# Substitutions in a helical minibinder against a 4-fold beta flower protein

The target was a 4-fold beta flower protein from Actinomycetes, or possibly one domain of it.

Target sequence: MVETTLYNKNGTPQAYIASDGETIYTWDGQAVAYISDGRVFGWNGCHLGWWQDGIVYDGSGSRVGFIGQRCPVVRSISPIKSIKSIRSIKSIRSVPSVRPVLSLGSSQLDLREFLIAGA

Starting binder sequence: NHLSPAERRRLLQQAQDDYIQEQIQENYRNQQAEFQEDHERLQRLGAAGQQLIQQLRQLIAEHERQFRQYLEENQRRRAARAA

Predicted structure:
């Protein structure tokens, strides 16, 4: 029922998790990534990073995205969501990399660019 | 087997239009919930949130226009197919 907005380190809403708790969409309605077992995969199945306690971590364990509760700065208003596109079948996930030490540091990556890398 | 290629195409397009109709309605419900959450958050900010509430009202109005447009486009596709 509830969709969850993902904010970057500047408080900008860049994507959202659909009501299934797994599928990540950009505002144009494209499914770009998915969450499985604490990991974030691109739609092509490549392992992008990690998901823990409302925070998206990049491959090195730095924070790249946040739910509202976890966002470290004032959040902007979410944009209008486009109608979700009909999804292709997502690819079978790859074997994930070894999990790094998750840190409080901020990623150099932008959340949107991180999420669409495997779309 | 007993459906012509044209009949199969028509049924596929109808199924796609039905799916699109459902997605339009789901989008409306999800967007309304998001607007309500943002409105409540901005209200808790008091005076600091008032300018942003005006921006939110503009987004609500724009979404209502988009919603009507999506419904009308879907209806036009259904009507053109039936003609």
């Amino acid at each position: 029922m509830v969709e969850t907005t993902l904010y970057n380190k500047n408080g900008t809403p860049q994507a959202y998790i659909a009501s299934d708790g797994e599928t990540i969409y950009t505002w144009d309605g494209q499914a770009v990534a998915y969450i499985s077992d604490g990991r974030v995969f691109g739609w092509n199945g490549c392992h992008l990073g990690w998901w823990q306690d409302g925070i998206v971590y990049d491959g090195s364990g730095s924070r790249v995205g946040f739910i509202g509760q976890r966002c470290p700065v004032v959040r902007s208003i979410s944009p209008i969501k486009s109608i979700k596109s009909i999804r292709s079948i997502k690819s079978i996930r790859s074997v994930p990399s070894v999990r790094p030490v998750l840190s409080l540091g901020s990623s150099q990556l932008d959340l949107r660019e991180f999420l669409i890398a495997g779309a | 087997n007993h459906l012509s290629p044209a009949e199969r195409r028509r049924l596929l397009q109808q199924a796609q239009d039905d799916y699109i109709q459902e997605q339009i309605q789901e989008n409306y419900r999800n967007q309304q919930a998001e607007f309500q959450e943002d409105h409540e958050r901005l209200q808790r900010l008091g005076a600091a949130g008032q300018q942003l509430i005006q921006q939110l009202r503009q987004l609500i109005a724009e979404h209502e226009r988009q919603f009507r447009q999506y419904l009308e486009e879907n209806q036009r596709r259904r009507a053109a197919r039936a003609a």

All structures and outcomes here were predicted by computer, and none was measured in an experiment.

(1) Glu34→Lys with Glu62→Asp ranked far worse than the starting design, which served as the template. No reliable complex was predicted. Glu34, in the binder's first helix, had hydrogen-bonded to target Thr5 and Ser78 and formed a salt bridge with target Lys81, which lysine might repel. Glu62, in the second helix, had rested against target Ile80, so its shortening could also have contributed.

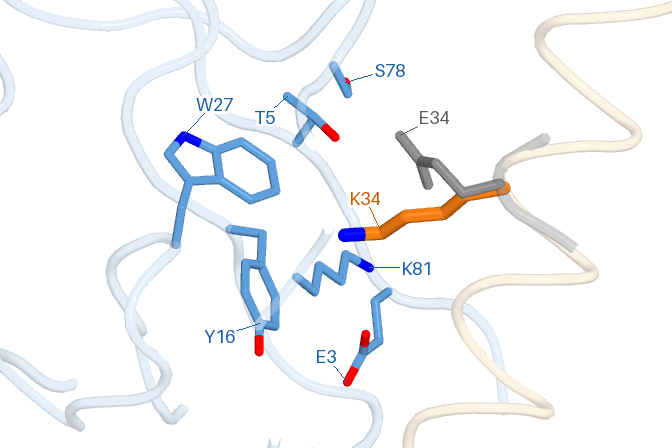
Glu34→Lys laid onto the template's pose near target Thr5, Ser78 and Lys81, with the old side chain gray, the new one orange and target residues blue. The close-ups each come from a single predicted structure, whose polar contacts are dashed; a bond that most other predictions lack is treated as absent in the text.

(2) Gln31→Pro with Leu59→Tyr gave a far poorer predicted binder, with no dependable placement. Both original residues had packed against target Ile80, and Gln31 had also hydrogen-bonded to the backbone of target Lys81. Proline cannot donate that bond and disrupts helices, while tyrosine may have been too bulky.

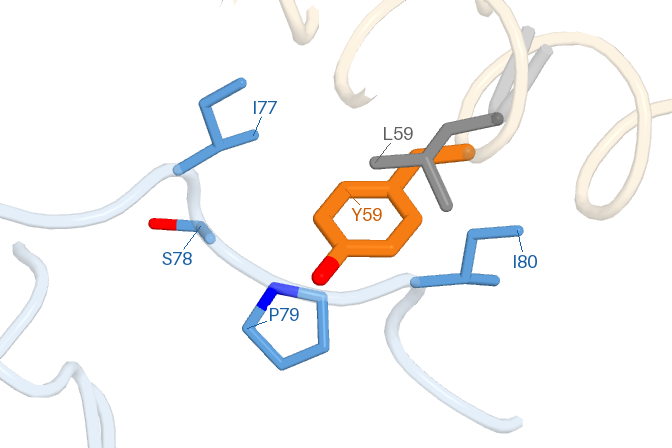
Leu59→Tyr laid onto the template's pose beside target Ile77 and Ile80.

(3) Asn30→Asp alone ranked far worse and left the binding mode uncertain. Asn30, in the first helix, had hydrogen-bonded to target Glu3. Aspartate has nearly the same shape, so the likely cause was replacing a hydrogen-bond donor with a negative charge beside another acid.

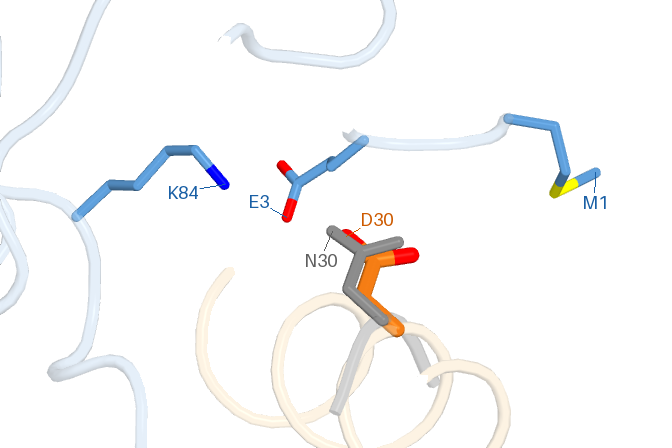
Asn30→Asp laid onto the template's pose near target Glu3 and Lys84.

(4) The variant with Leu52→Asn and Gln66→Arg was predicted to bind far more weakly, with no clear docking position. Both sites lie in the second helix. Leu52 had packed against target Ile77, whereas Gln66 had only grazed target Ile80. Losing the hydrophobic leucine was a plausible cause, but the two effects could not be separated.

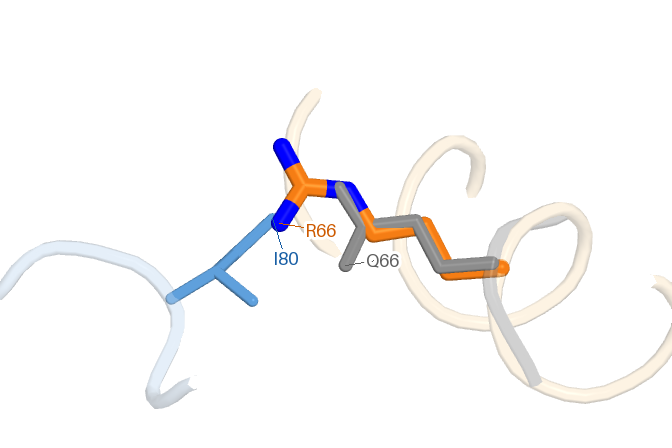
Gln66→Arg laid onto the template's pose beside target Ile80.

(5) Gln66→Glu by itself also ranked far worse, yielding no trustworthy complex. The glutamine's faint contact with target Ile80 hardly explained so large a loss, although a charge may be unwelcome beside that nonpolar side chain.

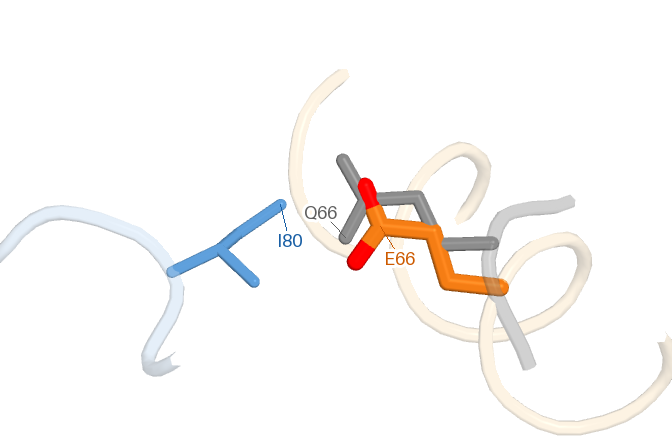
Gln66→Glu beside target Ile80.

(6) Combining Asn27→Met and Leu56→Val made a far poorer predicted binder that could not be placed with confidence. Asn27, in the first helix, had hydrogen-bonded to the backbone of target Lys81 and Ser82 and packed against target Ile83. Methionine lacks the amide for those bonds. Leu56 had only brushed target Ile77, but valine suits helices less well and may have added to the loss.

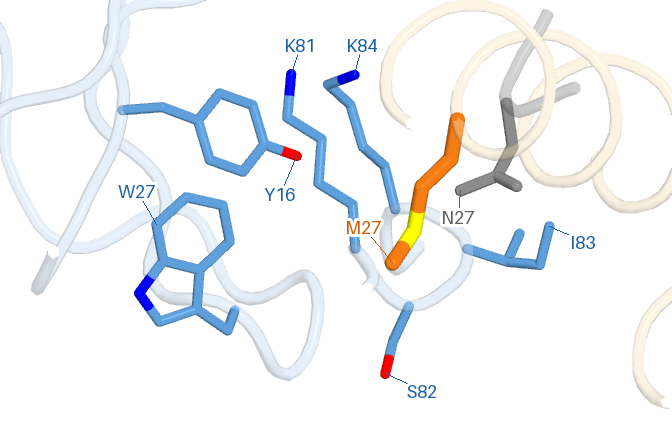
Asn27→Met laid onto the template's pose near target Lys81, Ser82 and Ile83.

(7) Leu59→Val with Glu62→Met ranked far worse, and the predicted arrangement was unreliable. Both original side chains had reached from the second helix to target Ile80. The shorter valine may have left a gap, though methionine could equally have disturbed the fit.

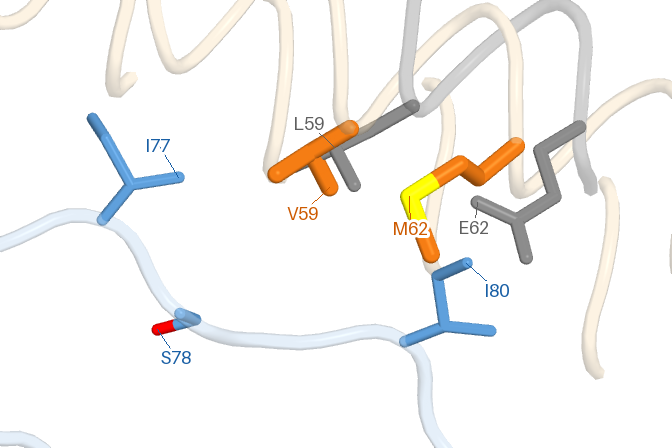
Leu59→Val and Glu62→Met near target Ile77, Ser78 and Ile80.

(8) With Tyr70→Gln, predicted binding was far weaker and no firm pose emerged. The tyrosine, farther along the second helix, had lain against target Ile83. A flexible, polar glutamine probably covered that isoleucine less well than a broad ring.

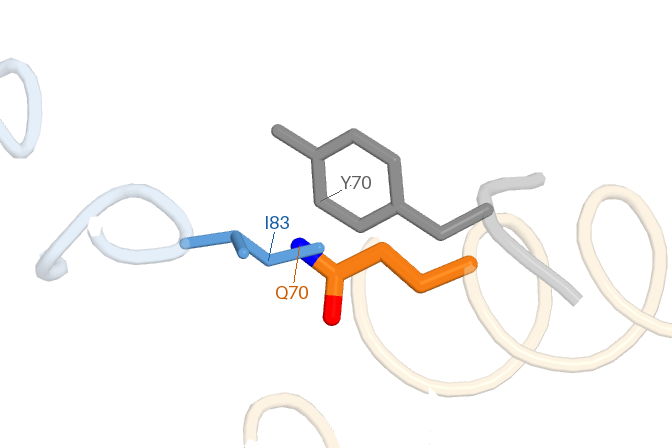
Tyr70→Gln beside target Ile83.

(9) Leu42→Ala ranked far worse, again without a credible complex. Leu42, in the first helix, had packed against target Ile77. Trimming it to a methyl group presumably removed hydrophobic cover from that residue.

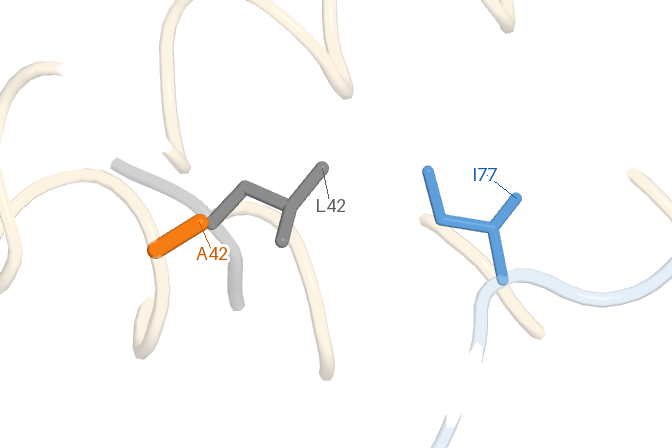
Leu42→Ala laid onto the template's pose beside target Ile77.

(10) Leu52→Phe was a poorer predicted binder. Phenylalanine made only marginal contact with target Ile77, where leucine had packed, and binder Leu42 lost its hold on the same residue. Binder Glu26 also came near the like charge of target Glu3. The rigid ring apparently fitted less well despite being hydrophobic.

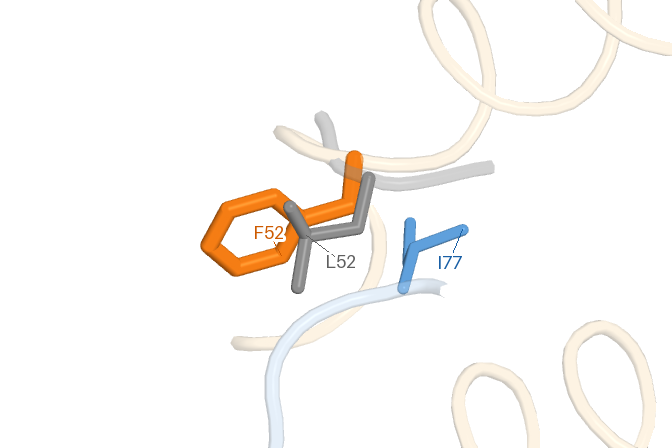
Leu52→Phe beside target Ile77.

(11) Leu56→Tyr together with Tyr70→His ranked far worse and gave no convincing pose. The first substitution added bulk where leucine had skimmed target Ile77. The second put a smaller, more polar ring where tyrosine had met target Ile83. The earlier loss with Tyr70→Gln made position 70 a suspect without clearing position 56.

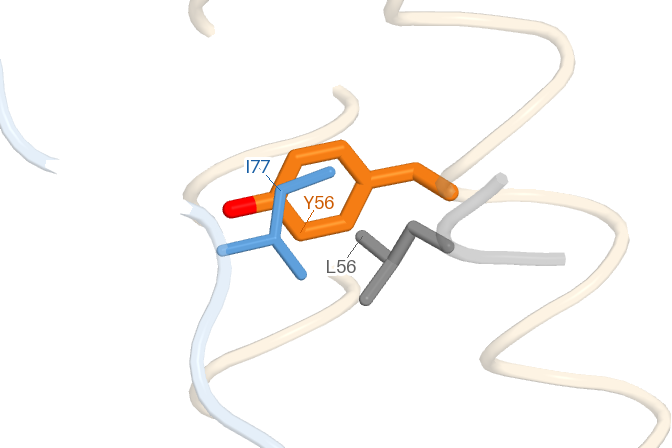
Leu56→Tyr beside target Ile77.

(12) The pair Asp38→Ile and Gln55→His was predicted to bind far more weakly, its position on the target unresolved. Asp38, in the first helix, had lightly touched target Ile77 and Ser78, and Gln55, in the second, only Ile77. These sparse contacts did not explain the result.

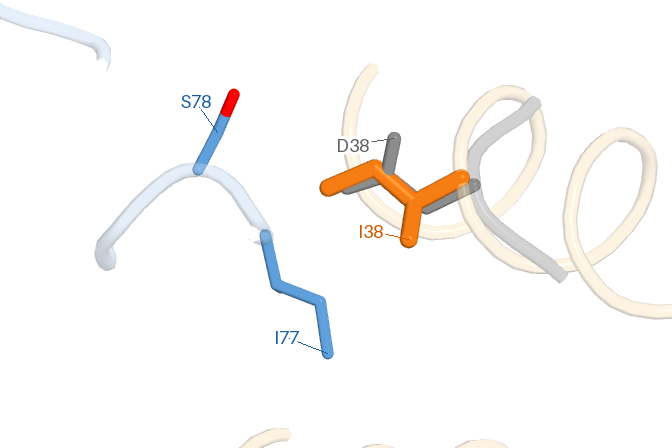
Asp38→Ile laid onto the template's pose near target Ile77 and Ser78.

(13) Ile60→Glu ranked far worse, with no reliable complex, although Ile60 had made no consistent contact with the target. A charge at this second-helix position may have upset the binder's own packing. The starting design remained the template.

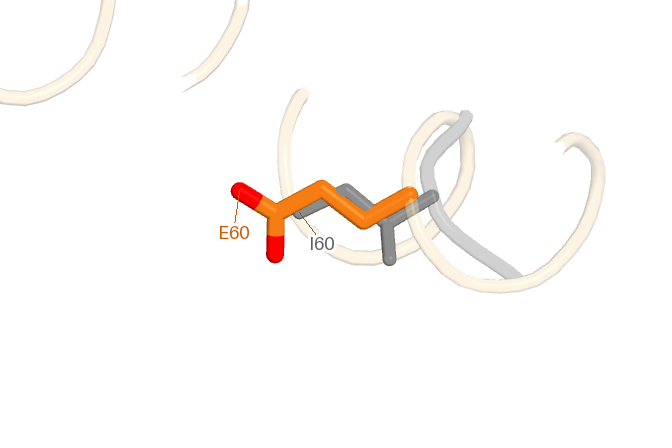
Ile60→Glu, with no target residue close enough to be drawn.

(14) Gln31→Asn with Arg41→Trp was predicted to bind far more tightly and became the template. Asn31 kept the hydrogen bond to the backbone of target Lys81 and packed against that residue instead of Ile80. Binder Glu34 also gained packing against Lys81. In the same helix, Arg41 had hydrogen-bonded to the backbone of target Arg75, but at the price of bringing two positive charges together. Tryptophan gave up the bond and lay against target Arg75 and Ser76. Relief of repulsion may have helped, though neither substitution was tested alone.

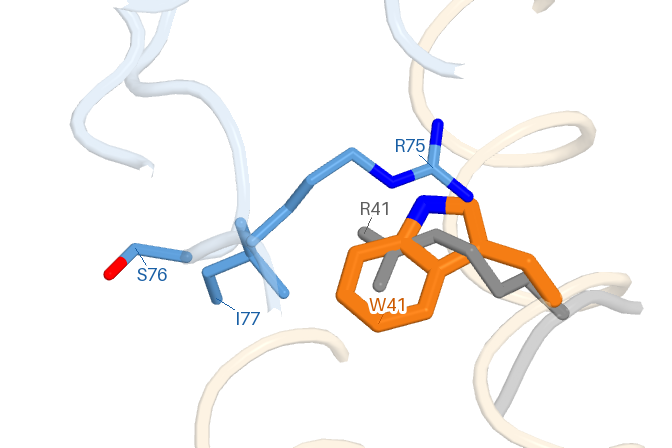
Arg41→Trp near target Arg75, Ser76 and Ile77.

(15) Trp41→Tyr ranked better still and was carried forward with Asn31 as the new template. Tyrosine lost the packing against target Ser76, kept that against target Arg75, and restored a hydrogen bond to the Arg75 backbone. It seemed to unite tryptophan's uncharged ring with arginine's ability to make that bond.

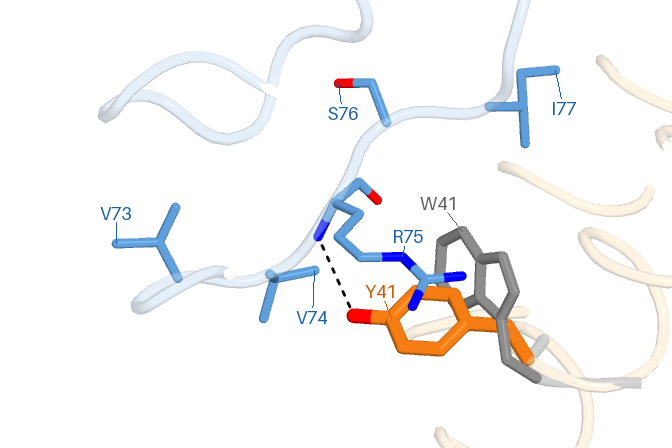
Trp41→Tyr near target Val74, Arg75 and Ser76.

(16) Glu26→Pro with Glu34→Leu ranked about level with the template, which was retained. Position 26 lost its faint contact with target Lys84. Leu34 gave up glutamate's hydrogen bonds and salt bridge but packed against target Trp27, Ser78 and Lys81. Binder Ile24 gained contact with target Ile83, and binder Asp38 hydrogen-bonded to target Ser78. Meanwhile, binder Glu62 and Gln66 lost their packing against target Ile80, as did binder Tyr70 against Ile83. Gains and losses apparently balanced, so Glu34's polar bonds were dispensable in this combination.

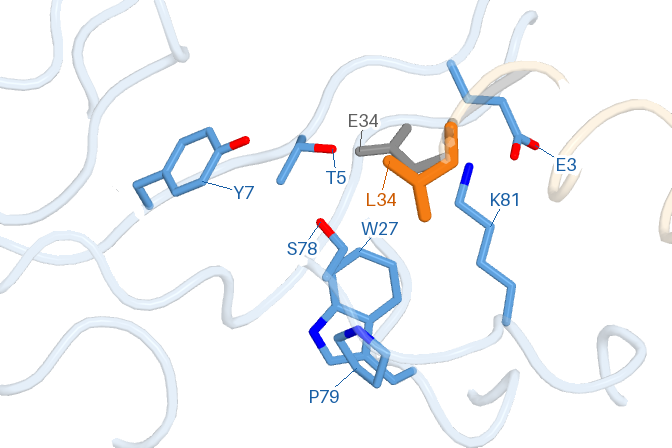
Glu34→Leu near target Thr5, Trp27, Ser78 and Lys81.

(17) Tyr41→Asp was a far poorer predicted binder than the template. Aspartate formed a salt bridge with target Arg75 but lost both the packing and the backbone hydrogen bond. Charge pairing, probably weakened by surrounding water, seemed a poor substitute for the ring's contacts.

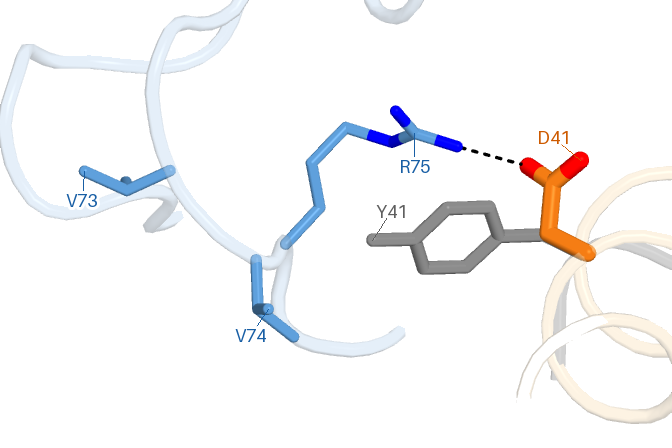
Tyr41→Asp near target Val73, Val74 and Arg75.

(18) Phe35→Tyr with Leu59→Phe ranked far worse. Position 35, in the first helix, made only glancing contact with target Ile80 before and after. Leu59 had spanned target Ile77 and Ile80, whereas phenylalanine packed only against Ile77, and binder Gln66 also lost its packing against Ile80. Poorer coverage of Ile80 was a likely cause, though the added hydroxyl at position 35 could have contributed.

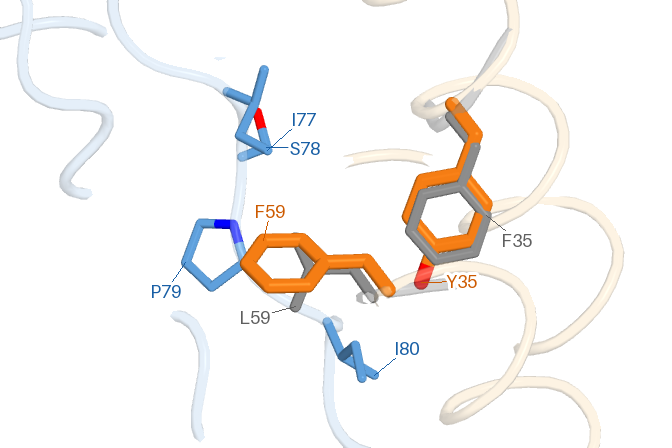
Leu59→Phe and Phe35→Tyr near target Ile77, Pro79 and Ile80.

The best design was variant 15, which differed from the start by Gln31→Asn and Arg41→Tyr. It ranked far better than the starting design and had a confidently predicted interface.

Final binder sequence: NHLSPAERRRLLQQAQDDYIQEQIQENYRNNQAEFQEDHEYLQRLGAAGQQLIQQLRQLIAEHERQFRQYLEENQRRRAARAA

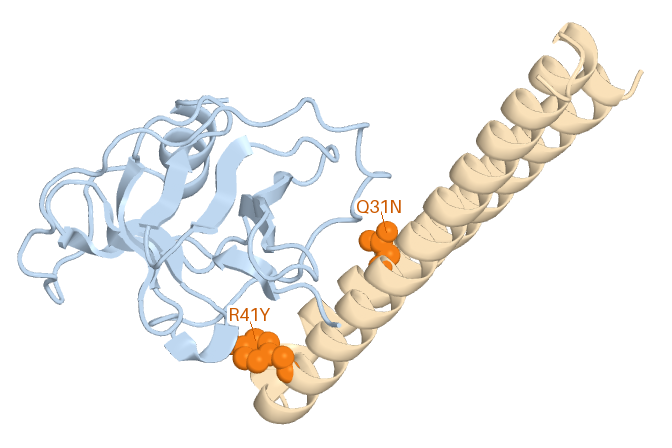
The whole final complex, with the target pale blue, the binder pale orange and the side chains that differ from the start as orange spheres.

The predictions favored a binder that covered three isoleucines along the target's loop from Arg75 to Ile83. Binder Leu42 and Leu59 met Ile77, and Leu59, Glu62, His63 and Gln66 gathered around Ile80, while Tyr70 lay against Ile83. Leucine was preferred to alanine at position 42 and to phenylalanine at 52, and tyrosine to glutamine at 70. Every replacement of Leu59 ranked far worse, though each came with a second substitution.

The predictions also favored hydrogen bonds from the binder's first helix to that loop's backbone: Asn27 to Lys81 and Ser82, Asn31 to Lys81, Asp38 to Ser78, and Tyr41 to Arg75. Position 41 did best with an uncharged ring able to make such a bond, and position 30 with a neutral amide facing target Glu3. Binder Glu34 linked target Thr5, Ser78 and Lys81, although leucine was tolerated there alongside Pro26. The substitutions to avoid, on these predictions, included acids at binder positions 30, 41, 60 and 66, even where one offered a salt bridge or lay away from the target.